# Designing a minibinder against a HigA family antidote protein

The target is the addiction module antidote protein, HigA family, from an unclassified Stenotrophomonas.

Target sequence: MNSRVHPKSTRRAPVTPPRSKQLLPPHPGDILSEDFMRPLKLSGRALACAIGVSPTRIATIASGKAAITADTAIRLGRYFDTSPWFWMNLQVRFDLESAQVQASETAGRILRYDSRGLPTW

Starting binder sequence: MKILIEYFDQLSERLAEKLENGIIDDDARSIMNFLIDFLDIMPPKERRVARKLKKEFEKLEKEEENQ

Backbone model:
């Protein structure tokens, strides 16, 4: 696999959107549990204690059942020395990409705001 | 960091494709912000790729502004 960044002026290819790429981003809880807690041998109970949240809060996030809130993102960022944006961006991306896969039909039925009806005054 | 690095690489490839085609849409901006936020904790290869994409992104942004 080539890791080169593309040369910028040589491409004008017709569009064929990539469709076989992974459609679902990882849940932030998977990243928390597999990339942070497991390598550090950090139990959910120990993490909860360290950041001042309930053990249930950590367990539901780590299992993918609950979202990371801004408050939890701040606490996790302090503890793991990341920015809180690290956790919020993971959560936002998961939420949007998951919802777009599921809601694309429903969103397609929503008409755009129609300015034809706007008063000219 | 296995899951995060794999995801970073996937997003980098998606952004690279968009920039190759001159596309800066909301998804490209979202990806670029993600790459910048996670840059410092990535291995050297991923950091080099993301910094190169950032330069290309900024170049295309400037071209769009001058419209």
């Amino acid at each position: 696999m080539n890791s080169r960044v593309h040369p910028k002026s040589t491409r004008r290819a017709p569009v064929t959107p990539p469709r076989s790429k992974q459609l679902l981003p990882p849940h932030p809880g998977d990243i928390l549990s597999e990339d942070f807690m497991r390598p550090l041998k950090l139990s959910g109970r120990a993490l909860a204690c360290a950041i001042g949240v309930s053990p249930t809060r950590i367990a539901t996030i780590a299992s993918g059942k609950a979202a990371i809130t801004a408050d939890t993102a701040i606490r996790l960022g302090r503890y793991f020395d990341t920015s809180p944006w690290f956790w919020m961006n993971l959560q936002v991306r998961f939420d949007l990409e998951s919802a777009q896969v599921q809601a694309s039909e429903t969103a397609g039925r929503i008409l755009r705001y129609d300015s034809r009806g706007l008063p000219t005054w | 960091m296995k899951i995060l690095i794999e995801y970073f690489d996937q997003l980098s490839e998606r952004l690279a494709e968009k920039l190759e085609n001159g596309i800066i849409d909301d998804d490209a901006r979202s990806i670029m912000n993600f790459l910048i936020d996670f840059l410092d904790i990535m291995p050297p290869k991923e950091r080099r790729v993301a910094r190169k994409l950032k330069k290309e992104f900024e170049k295309l942004e400037k071209e769009e502004e001058n419209q």

All structures and changes in binding described here are computed predictions, not laboratory measurements.

## The connecting loop and helix 2

Q: Binder Ile24, in the loop between helices 1 and 2, has no lasting contact with the target. Is Ile24Leu harmful or helpful?

A: Neither, apparently: predicted binding is about the same, and the starting design remains the running best. Leu24 also stays clear of the target, which probably explains the indifference.

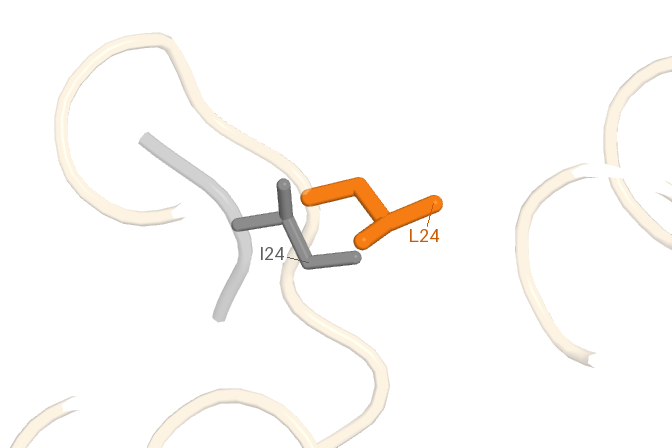
Ile24Leu, with the old side chain gray and the new one orange; target residues, blue in close-ups, are too distant to appear here. Each close-up shows one of several predicted models, with close polar atoms joined by dashes; a bond that most other predictions lack is treated as absent in the text.

Q: Binder Phe38, on helix 2, rests against the target's Phe86 and Leu90. Would the Phe38Met variant be a stronger or a weaker candidate?

A: Far stronger, by prediction, and it becomes the running best. Met38 keeps only the contact with target Phe86. The binder shifts, bringing its Glu17 against target Arg19 and its Phe34 against target Asn89. A flexible hydrophobic chain may fit here more easily than a rigid ring.

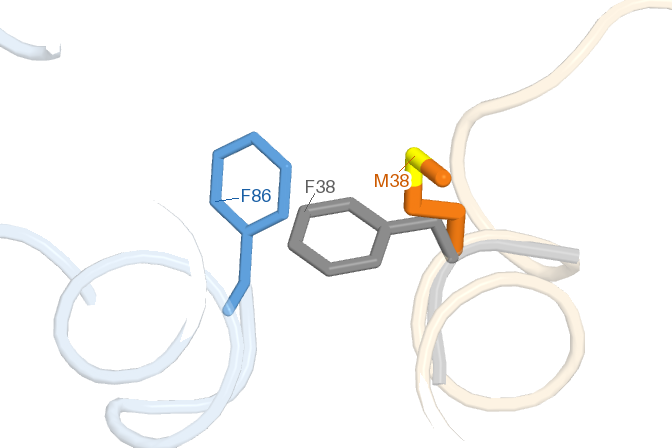
Phe38Met beside target Phe86, with the old binder laid onto the new pose.

## The binder's N-terminus

Q: Binder Met1 now only grazes the target's Asp35. If only variants that improve binding are worth keeping, does Met1Ser qualify?

A: It doesn't; predicted binding is flat. Ser1 makes no stable contact, and the binder moves so that its Leu4 meets target Ile31. Binder Lys2 loses its backbone hydrogen bond to target Asp35, Ile3 its packing against that residue, and Glu17 its contact with target Arg19. These changes seem to be minor or to cancel out.

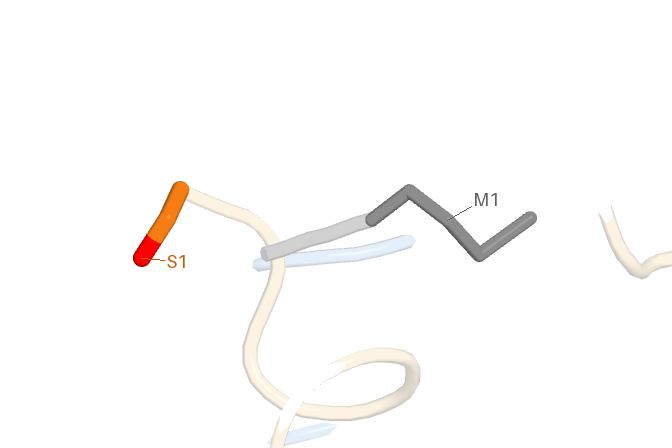
Met1Ser, with the old binder overlaid on the new pose and no target residue near enough to draw.

Q: Met1Leu puts a branched hydrophobic chain in the same spot, at the edge of target Asp35. Is it harmful or helpful?

A: Harmful, the prediction suggests, so Met1 stays. Leu1 brushes target Asp35 just as lightly. Binder Glu17 parts from target Arg19, but that also happens with Met1Ser at no cost, so the contacts do not explain the decline.

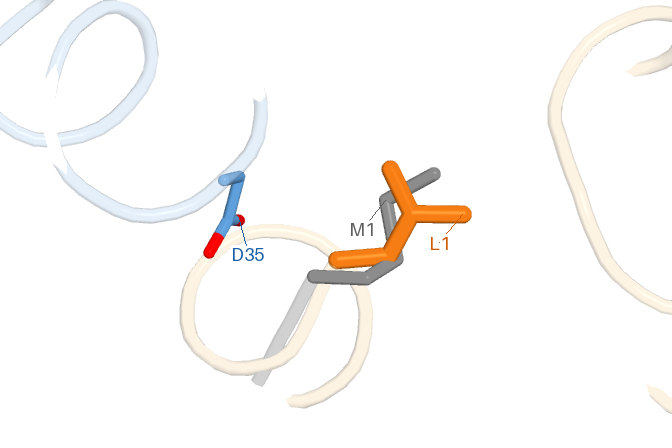
Met1Leu near target Asp35, with the old binder superimposed on the new pose.

## Helices 1 and 2 across the target's surface

Q: Binder Asp37 hydrogen-bonds to the target's Asn89, while Glu6 and Ile24 have no settled partner on the target. Would Glu6Arg/Ile24Leu/Asp37Glu make a stronger or a weaker candidate?

A: Stronger, it seems from the prediction, and all three mutations join the running best. Glu37 keeps the bond to target Asn89 and also lies against target Trp85, while Arg6 and Leu24 stay off the interface. The binder shifts, and its Glu17 leaves target Arg19. Glutamate's extra reach is a plausible cause, though this variant cannot separate the three mutations.

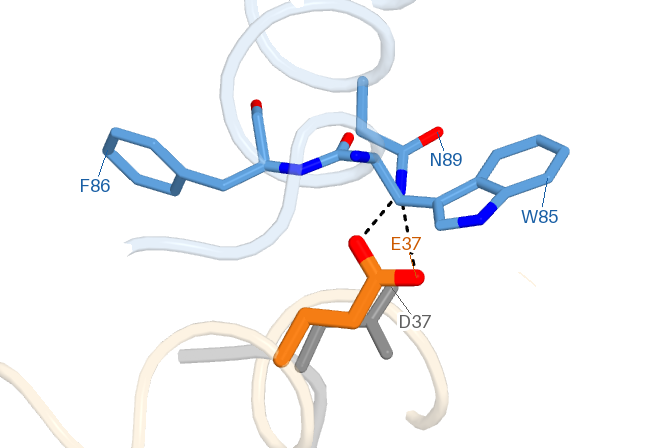
Asp37Glu with target Trp85, Phe86 and Asn89.

Q: Binder Lys2, at the start of helix 1, forms a backbone hydrogen bond with target Asp35. Does Lys2Phe earn a place by improving binding?

A: It doesn't; computed binding is about level. Phe2 only skims target Asp35 and the hydrogen bond is gone, suggesting that this bond matters little and the ring finds nothing useful to cover.

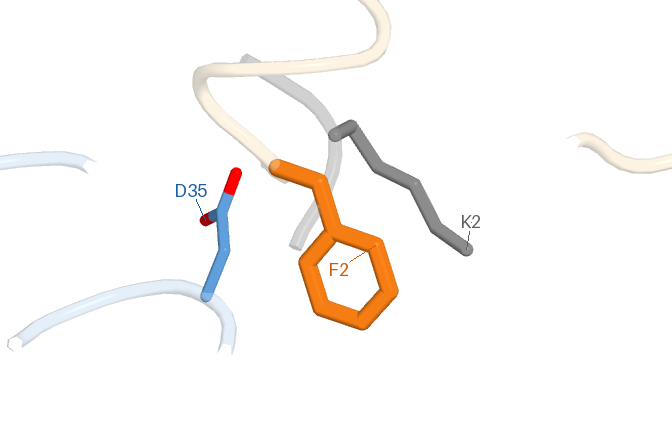
Lys2Phe next to target Asp35.

Q: Binder Tyr7, on helix 1, lies against the target's Pro25, Pro26 and Leu90 and hydrogen-bonds to its Arg93. Is Tyr7Lys harmful or helpful?

A: Very harmful, according to the prediction, and Tyr7 stays. The variant cannot be placed reliably on the target, so its contacts are unknown. Aromatic rings stack well on prolines, and a slender, charged lysine is probably a poor substitute on this nonpolar patch.

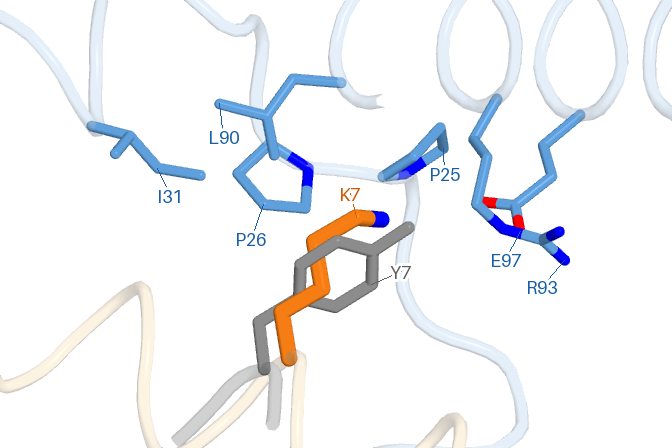
Tyr7Lys with target residues including Pro25, Pro26, Leu90 and Arg93.

Q: Binder Met38 leans on target Phe86. Would the Met38Gln variant be a stronger or a weaker candidate?

A: Weaker, as modelled, so methionine is kept. Gln38 still meets target Phe86, but the binder shifts: its Leu11 gains target Arg93, while its Tyr7 loses target Leu90 and its Glu37 loses target Trp85. Glutamine is about as long and flexible as methionine, so its polar amide is the likely drawback beside an aromatic ring.

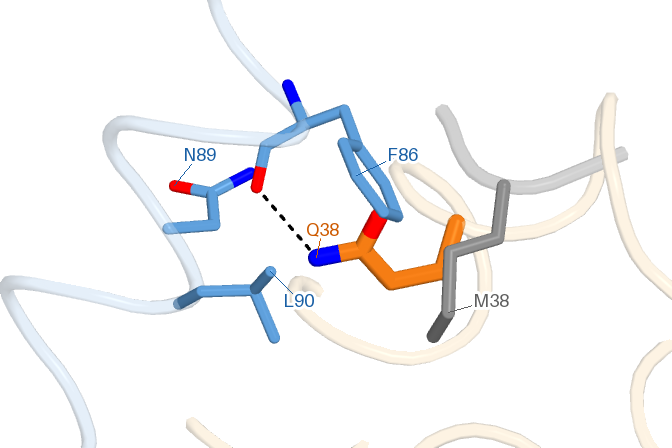
Met38Gln with target Phe86, Asn89 and Leu90.

Q: Lys2Ala trims a binder residue whose link to target Asp35 is a backbone hydrogen bond. Does it qualify as an improvement?

A: It doesn't; expected binding hardly changes, and Lys2 stays. Ala2 keeps the bond despite a shift in the binder's position. With lysine, phenylalanine and alanine faring alike, this side chain appears to contribute little.

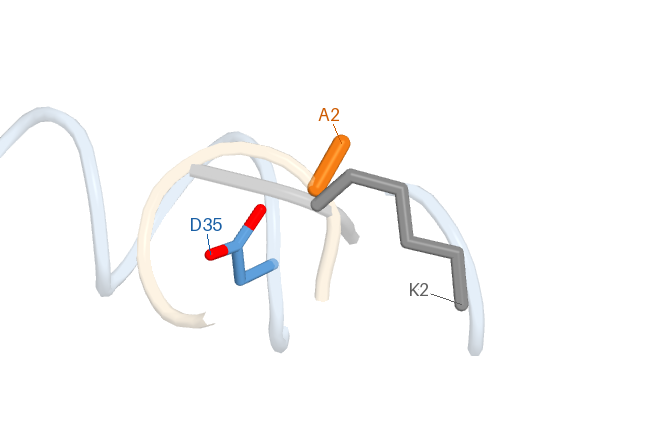
Lys2Ala beside target Asp35, with the old binder laid over the new pose.

## Around the target's Leu90 and Arg93

Q: Binder Phe34, on helix 2, nestles among the target's Phe86, Asn89, Leu90 and Arg93. Is Phe34Tyr harmful or helpful?

A: Harmful, apparently, with a large predicted loss, and it is dropped. Tyr34 loses target Phe86 but retains the other contacts. Tyrosine adds only a hydroxyl, so the site may have no room for anything longer than phenylalanine.

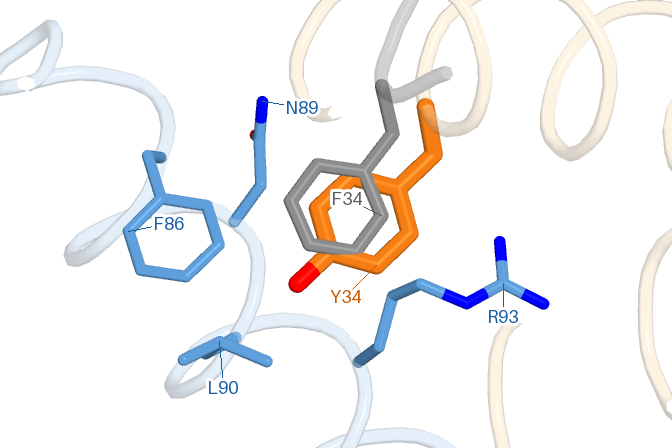
Phe34Tyr among target Phe86, Asn89, Leu90 and Arg93.

Q: Target Arg93 has a hydrogen bond with binder Tyr7, a salt bridge with binder Asp27 and a glancing contact with binder Ile31. Tyr7 also covers target Pro25, Pro26 and Leu90, and Asp27 sits near target Glu97. Would Tyr7Phe/Asp27Trp/Ile31Asn be a stronger or a weaker candidate?

A: Far weaker, by prediction, and none of it is kept. In the shifted complex, Phe7 holds only the prolines and Trp27 finds no steady partner. Binder Asn31 hydrogen-bonds to target Arg93 and binder Ser30 gains a backbone bond to it, while binder Arg14 moves away from target Arg93 and Glu97. Lost salt bridges and reduced packing may both contribute, but no single mutation can be blamed.

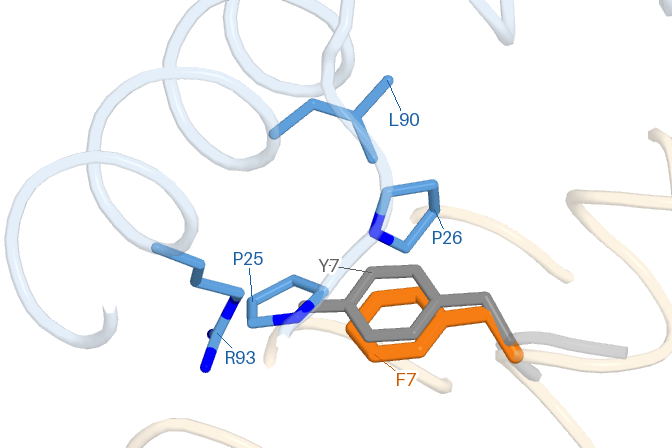
Tyr7Phe with target Pro25, Pro26, Leu90 and Arg93.

Q: Binder Arg14, on helix 1, forms a salt bridge with target Glu97 but lies near the like-charged target Arg93. If only better binding counts, does Arg14Glu make the cut?

A: It doesn't; predicted binding is flat, and Arg14 stays. The binder shifts, and Glu14 makes no persistent contact. Giving up an attraction and a repulsion together may leave the balance unchanged.

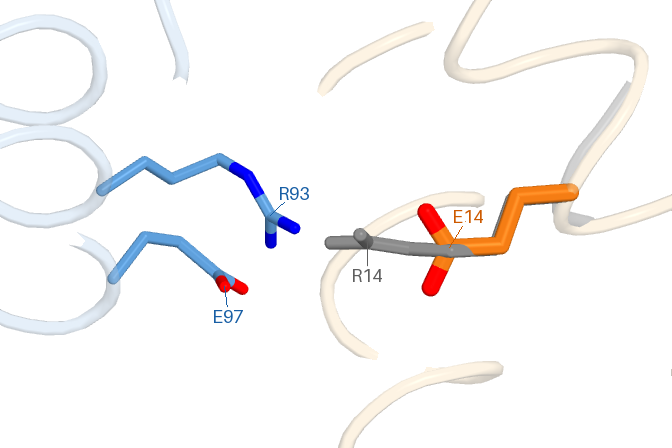
Arg14Glu with target Arg93 and Glu97.

Q: Binder Leu11 brushes target Arg93, and binder Ser30 and Tyr7 hydrogen-bond to it, with Tyr7 also covering target Pro25, Pro26 and Leu90. Is Tyr7Arg/Leu11Tyr/Ser30Thr harmful or helpful?

A: Very harmful, as computed, and the running best stands. No trustworthy arrangement of the complex emerges, so there are no contacts to read. The resemblance to Tyr7Lys makes a positive charge in place of the ring a suspect, although the other two mutations could also be responsible.

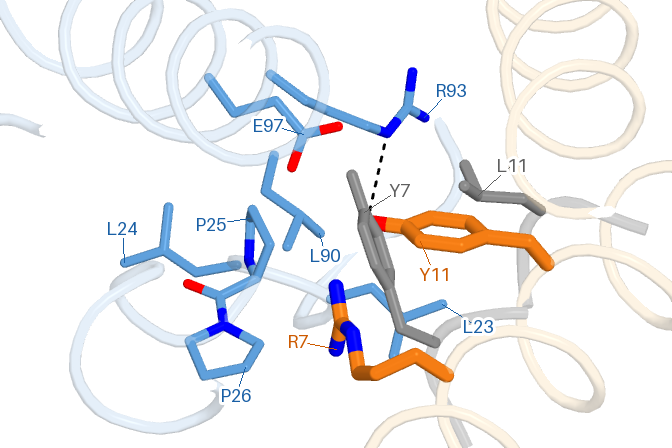
Tyr7Arg and Leu11Tyr with target residues including Pro25, Pro26, Leu90 and Arg93.

## The target's aromatic patch and proline loop

Q: Binder Glu37 rests on target Trp85 and hydrogen-bonds to target Asn89. Would the Glu37Arg variant be a stronger or a weaker candidate?

A: Much weaker, the prediction says, so Glu37 stays. Arg37 still touches target Trp85 but loses the hydrogen bond, and the binder shifts, pressing its Leu11 against target Arg93. Arginine's side chain is longer, oppositely charged and unable to accept a hydrogen bond, any of which could spoil the fit.

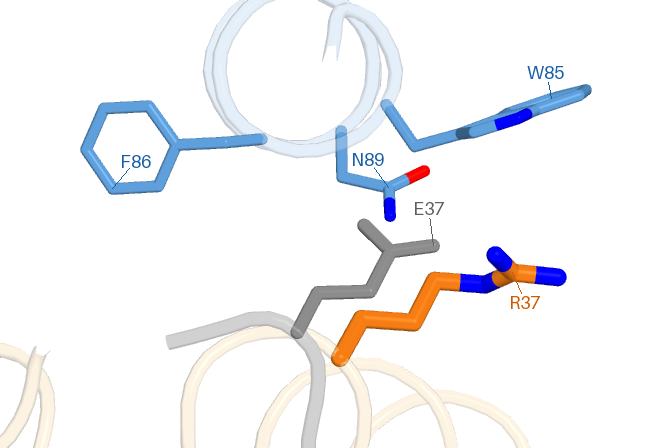
Glu37Arg with target Trp85, Phe86 and Asn89.

Q: Binder Ile3 fits against the target's Pro26, Asp30, Ile31, Glu34 and Asp35. Binder Tyr7 spans the target's Pro25, Pro26, Leu90 and Arg93, and binder Arg14 pairs with target Glu97. Does Ile3Leu/Tyr7Trp/Arg14Gln qualify as an improvement?

A: It doesn't; modelled binding falls sharply. The binder moves, and Leu3 keeps a backbone bond to target Asp35 but packs only against target Asp30 and Glu34. Trp7 touches the same residues as tyrosine without the hydrogen bond, and Gln14 merely grazes target Gln22 and Arg93. Looser packing at position 3 or extra bulk at position 7 could be the cause, but their effects cannot be separated.

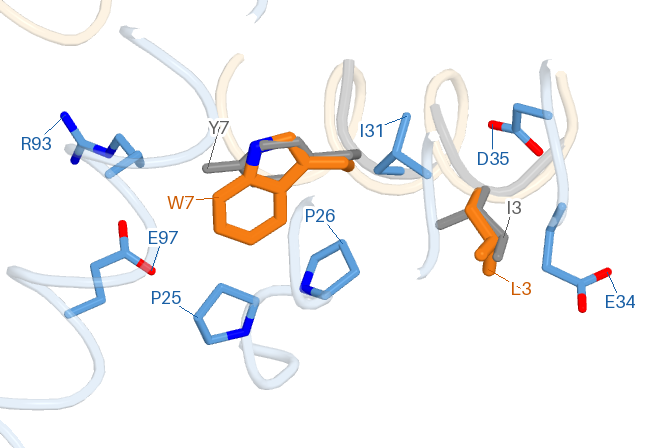
Ile3Leu and Tyr7Trp with target residues including Pro25, Pro26, Ile31, Glu34, Asp35 and Arg93.

Q: Glu37Ala cuts back the binder side chain that reaches target Trp85 and Asn89. Is it harmful or helpful?

A: Harmful, going by the prediction, and it is not kept. Ala37 only skims target Phe86 and Asn89, while binder Leu11 settles against target Arg93. A methyl group seems too short to replace glutamate's packing, and it offers no hydrogen bond.

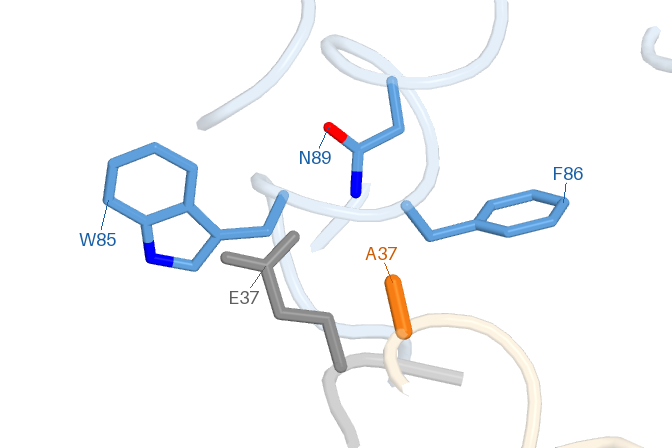
Glu37Ala with target Trp85, Phe86 and Asn89.

Q: Phe34Asn puts a small amide where the binder's ring meets target Phe86, Asn89, Leu90 and Arg93. Would this variant be a stronger or a weaker candidate?

A: Stronger, by prediction, and it becomes the running best. Asn34 lies against target Asn89 alone. The binder shifts, its Leu11 packs against target Arg93, and its Tyr7 gives up the hydrogen bond to that residue. The contacts alone do not explain the gain. Together with Phe34Tyr, the result suggests a crowded site where a smaller residue lets the helices settle.

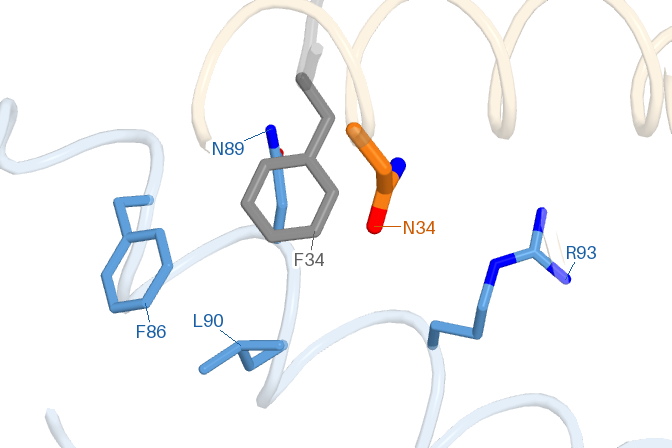
Phe34Asn among target Phe86, Asn89, Leu90 and Arg93.

Q: In this running best, binder Glu37 hydrogen-bonds to target Ser83 and lies across target Trp85 and Phe86. Does Glu37Gly earn a place by improving binding?

A: It doesn't; predicted binding goes down. Gly37 retains only a faint contact with target Phe86. The missing side chain probably accounts for the loss, as with alanine, and glycine also tends to loosen a helix.

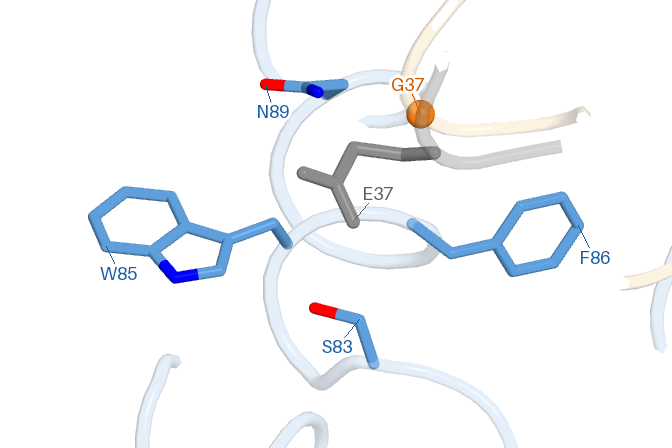
Glu37Gly with target Ser83, Trp85, Phe86 and Asn89.

Q: Binder Leu4, on helix 1, sits against target Ile31 and Phe86 and has a backbone hydrogen bond to target Asp35. Is Leu4Lys harmful or helpful?

A: Very harmful, as modelled, so Leu4 stays. Lys4 scarcely reaches target Asp35, and the binder's N-terminus rearranges. Its Met1, Ile3 and Ile5 meet target Phe80, Phe36 and Ile31, respectively, while its Ile3 leaves target Pro26 and Asp30 and its Lys2 loses the bond to target Asp35. The cost of burying a charge between hydrophobic residues probably forces the move.

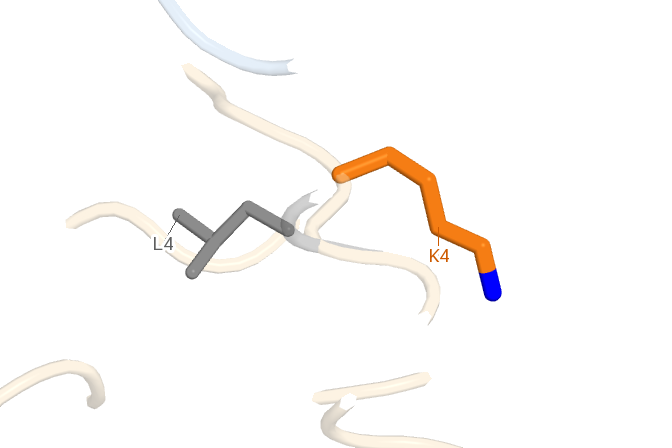
Leu4Lys, with the old binder laid onto the new pose and no target residue close enough to show.

## What the target wants from a binder

The best design overall carries Glu6Arg/Ile24Leu/Phe34Asn/Asp37Glu/Phe38Met. It is predicted to bind far better than the start, and its interface is modelled with confidence.

Final binder sequence: MKILIRYFDQLSERLAEKLENGILDDDARSIMNNLIEMLDIMPPKERRVARKLKKEFEKLEKEEENQ

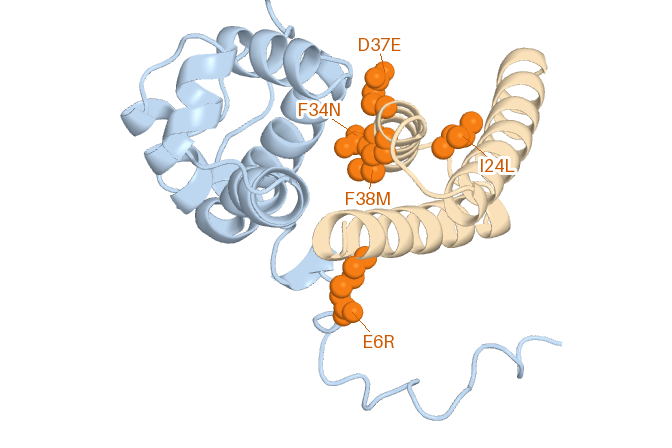
The whole final complex, with the target pale blue, the binder pale orange and the side chains that differ from the start as orange spheres.

On binder helix 1, the predictions favor hydrophobic Leu4 against target Ile31 and Phe86, and aromatic Tyr7 over target Pro25, Pro26 and Leu90. Binder Ile3 packs broadly beside them, though it is never mutated alone.

On helix 2, they favor a compact residue such as asparagine at position 34 and a flexible, nonpolar methionine at 38, facing target Phe86. At 37 they favor glutamate, which can lie across target Trp85 and Phe86 while accepting a hydrogen bond. Binder Leu11, Asp27 and Ser30 engage target Arg93, and binder Ile41 touches target Phe86, but their individual worth is untested. Binder positions 2, 14 and 24 tolerate the single mutations tried.

The predictions argue against lysine at binder positions 4 and 7, tyrosine at 34, arginine or very small residues at 37, glutamine at 38 and, for unclear reasons, leucine at 1.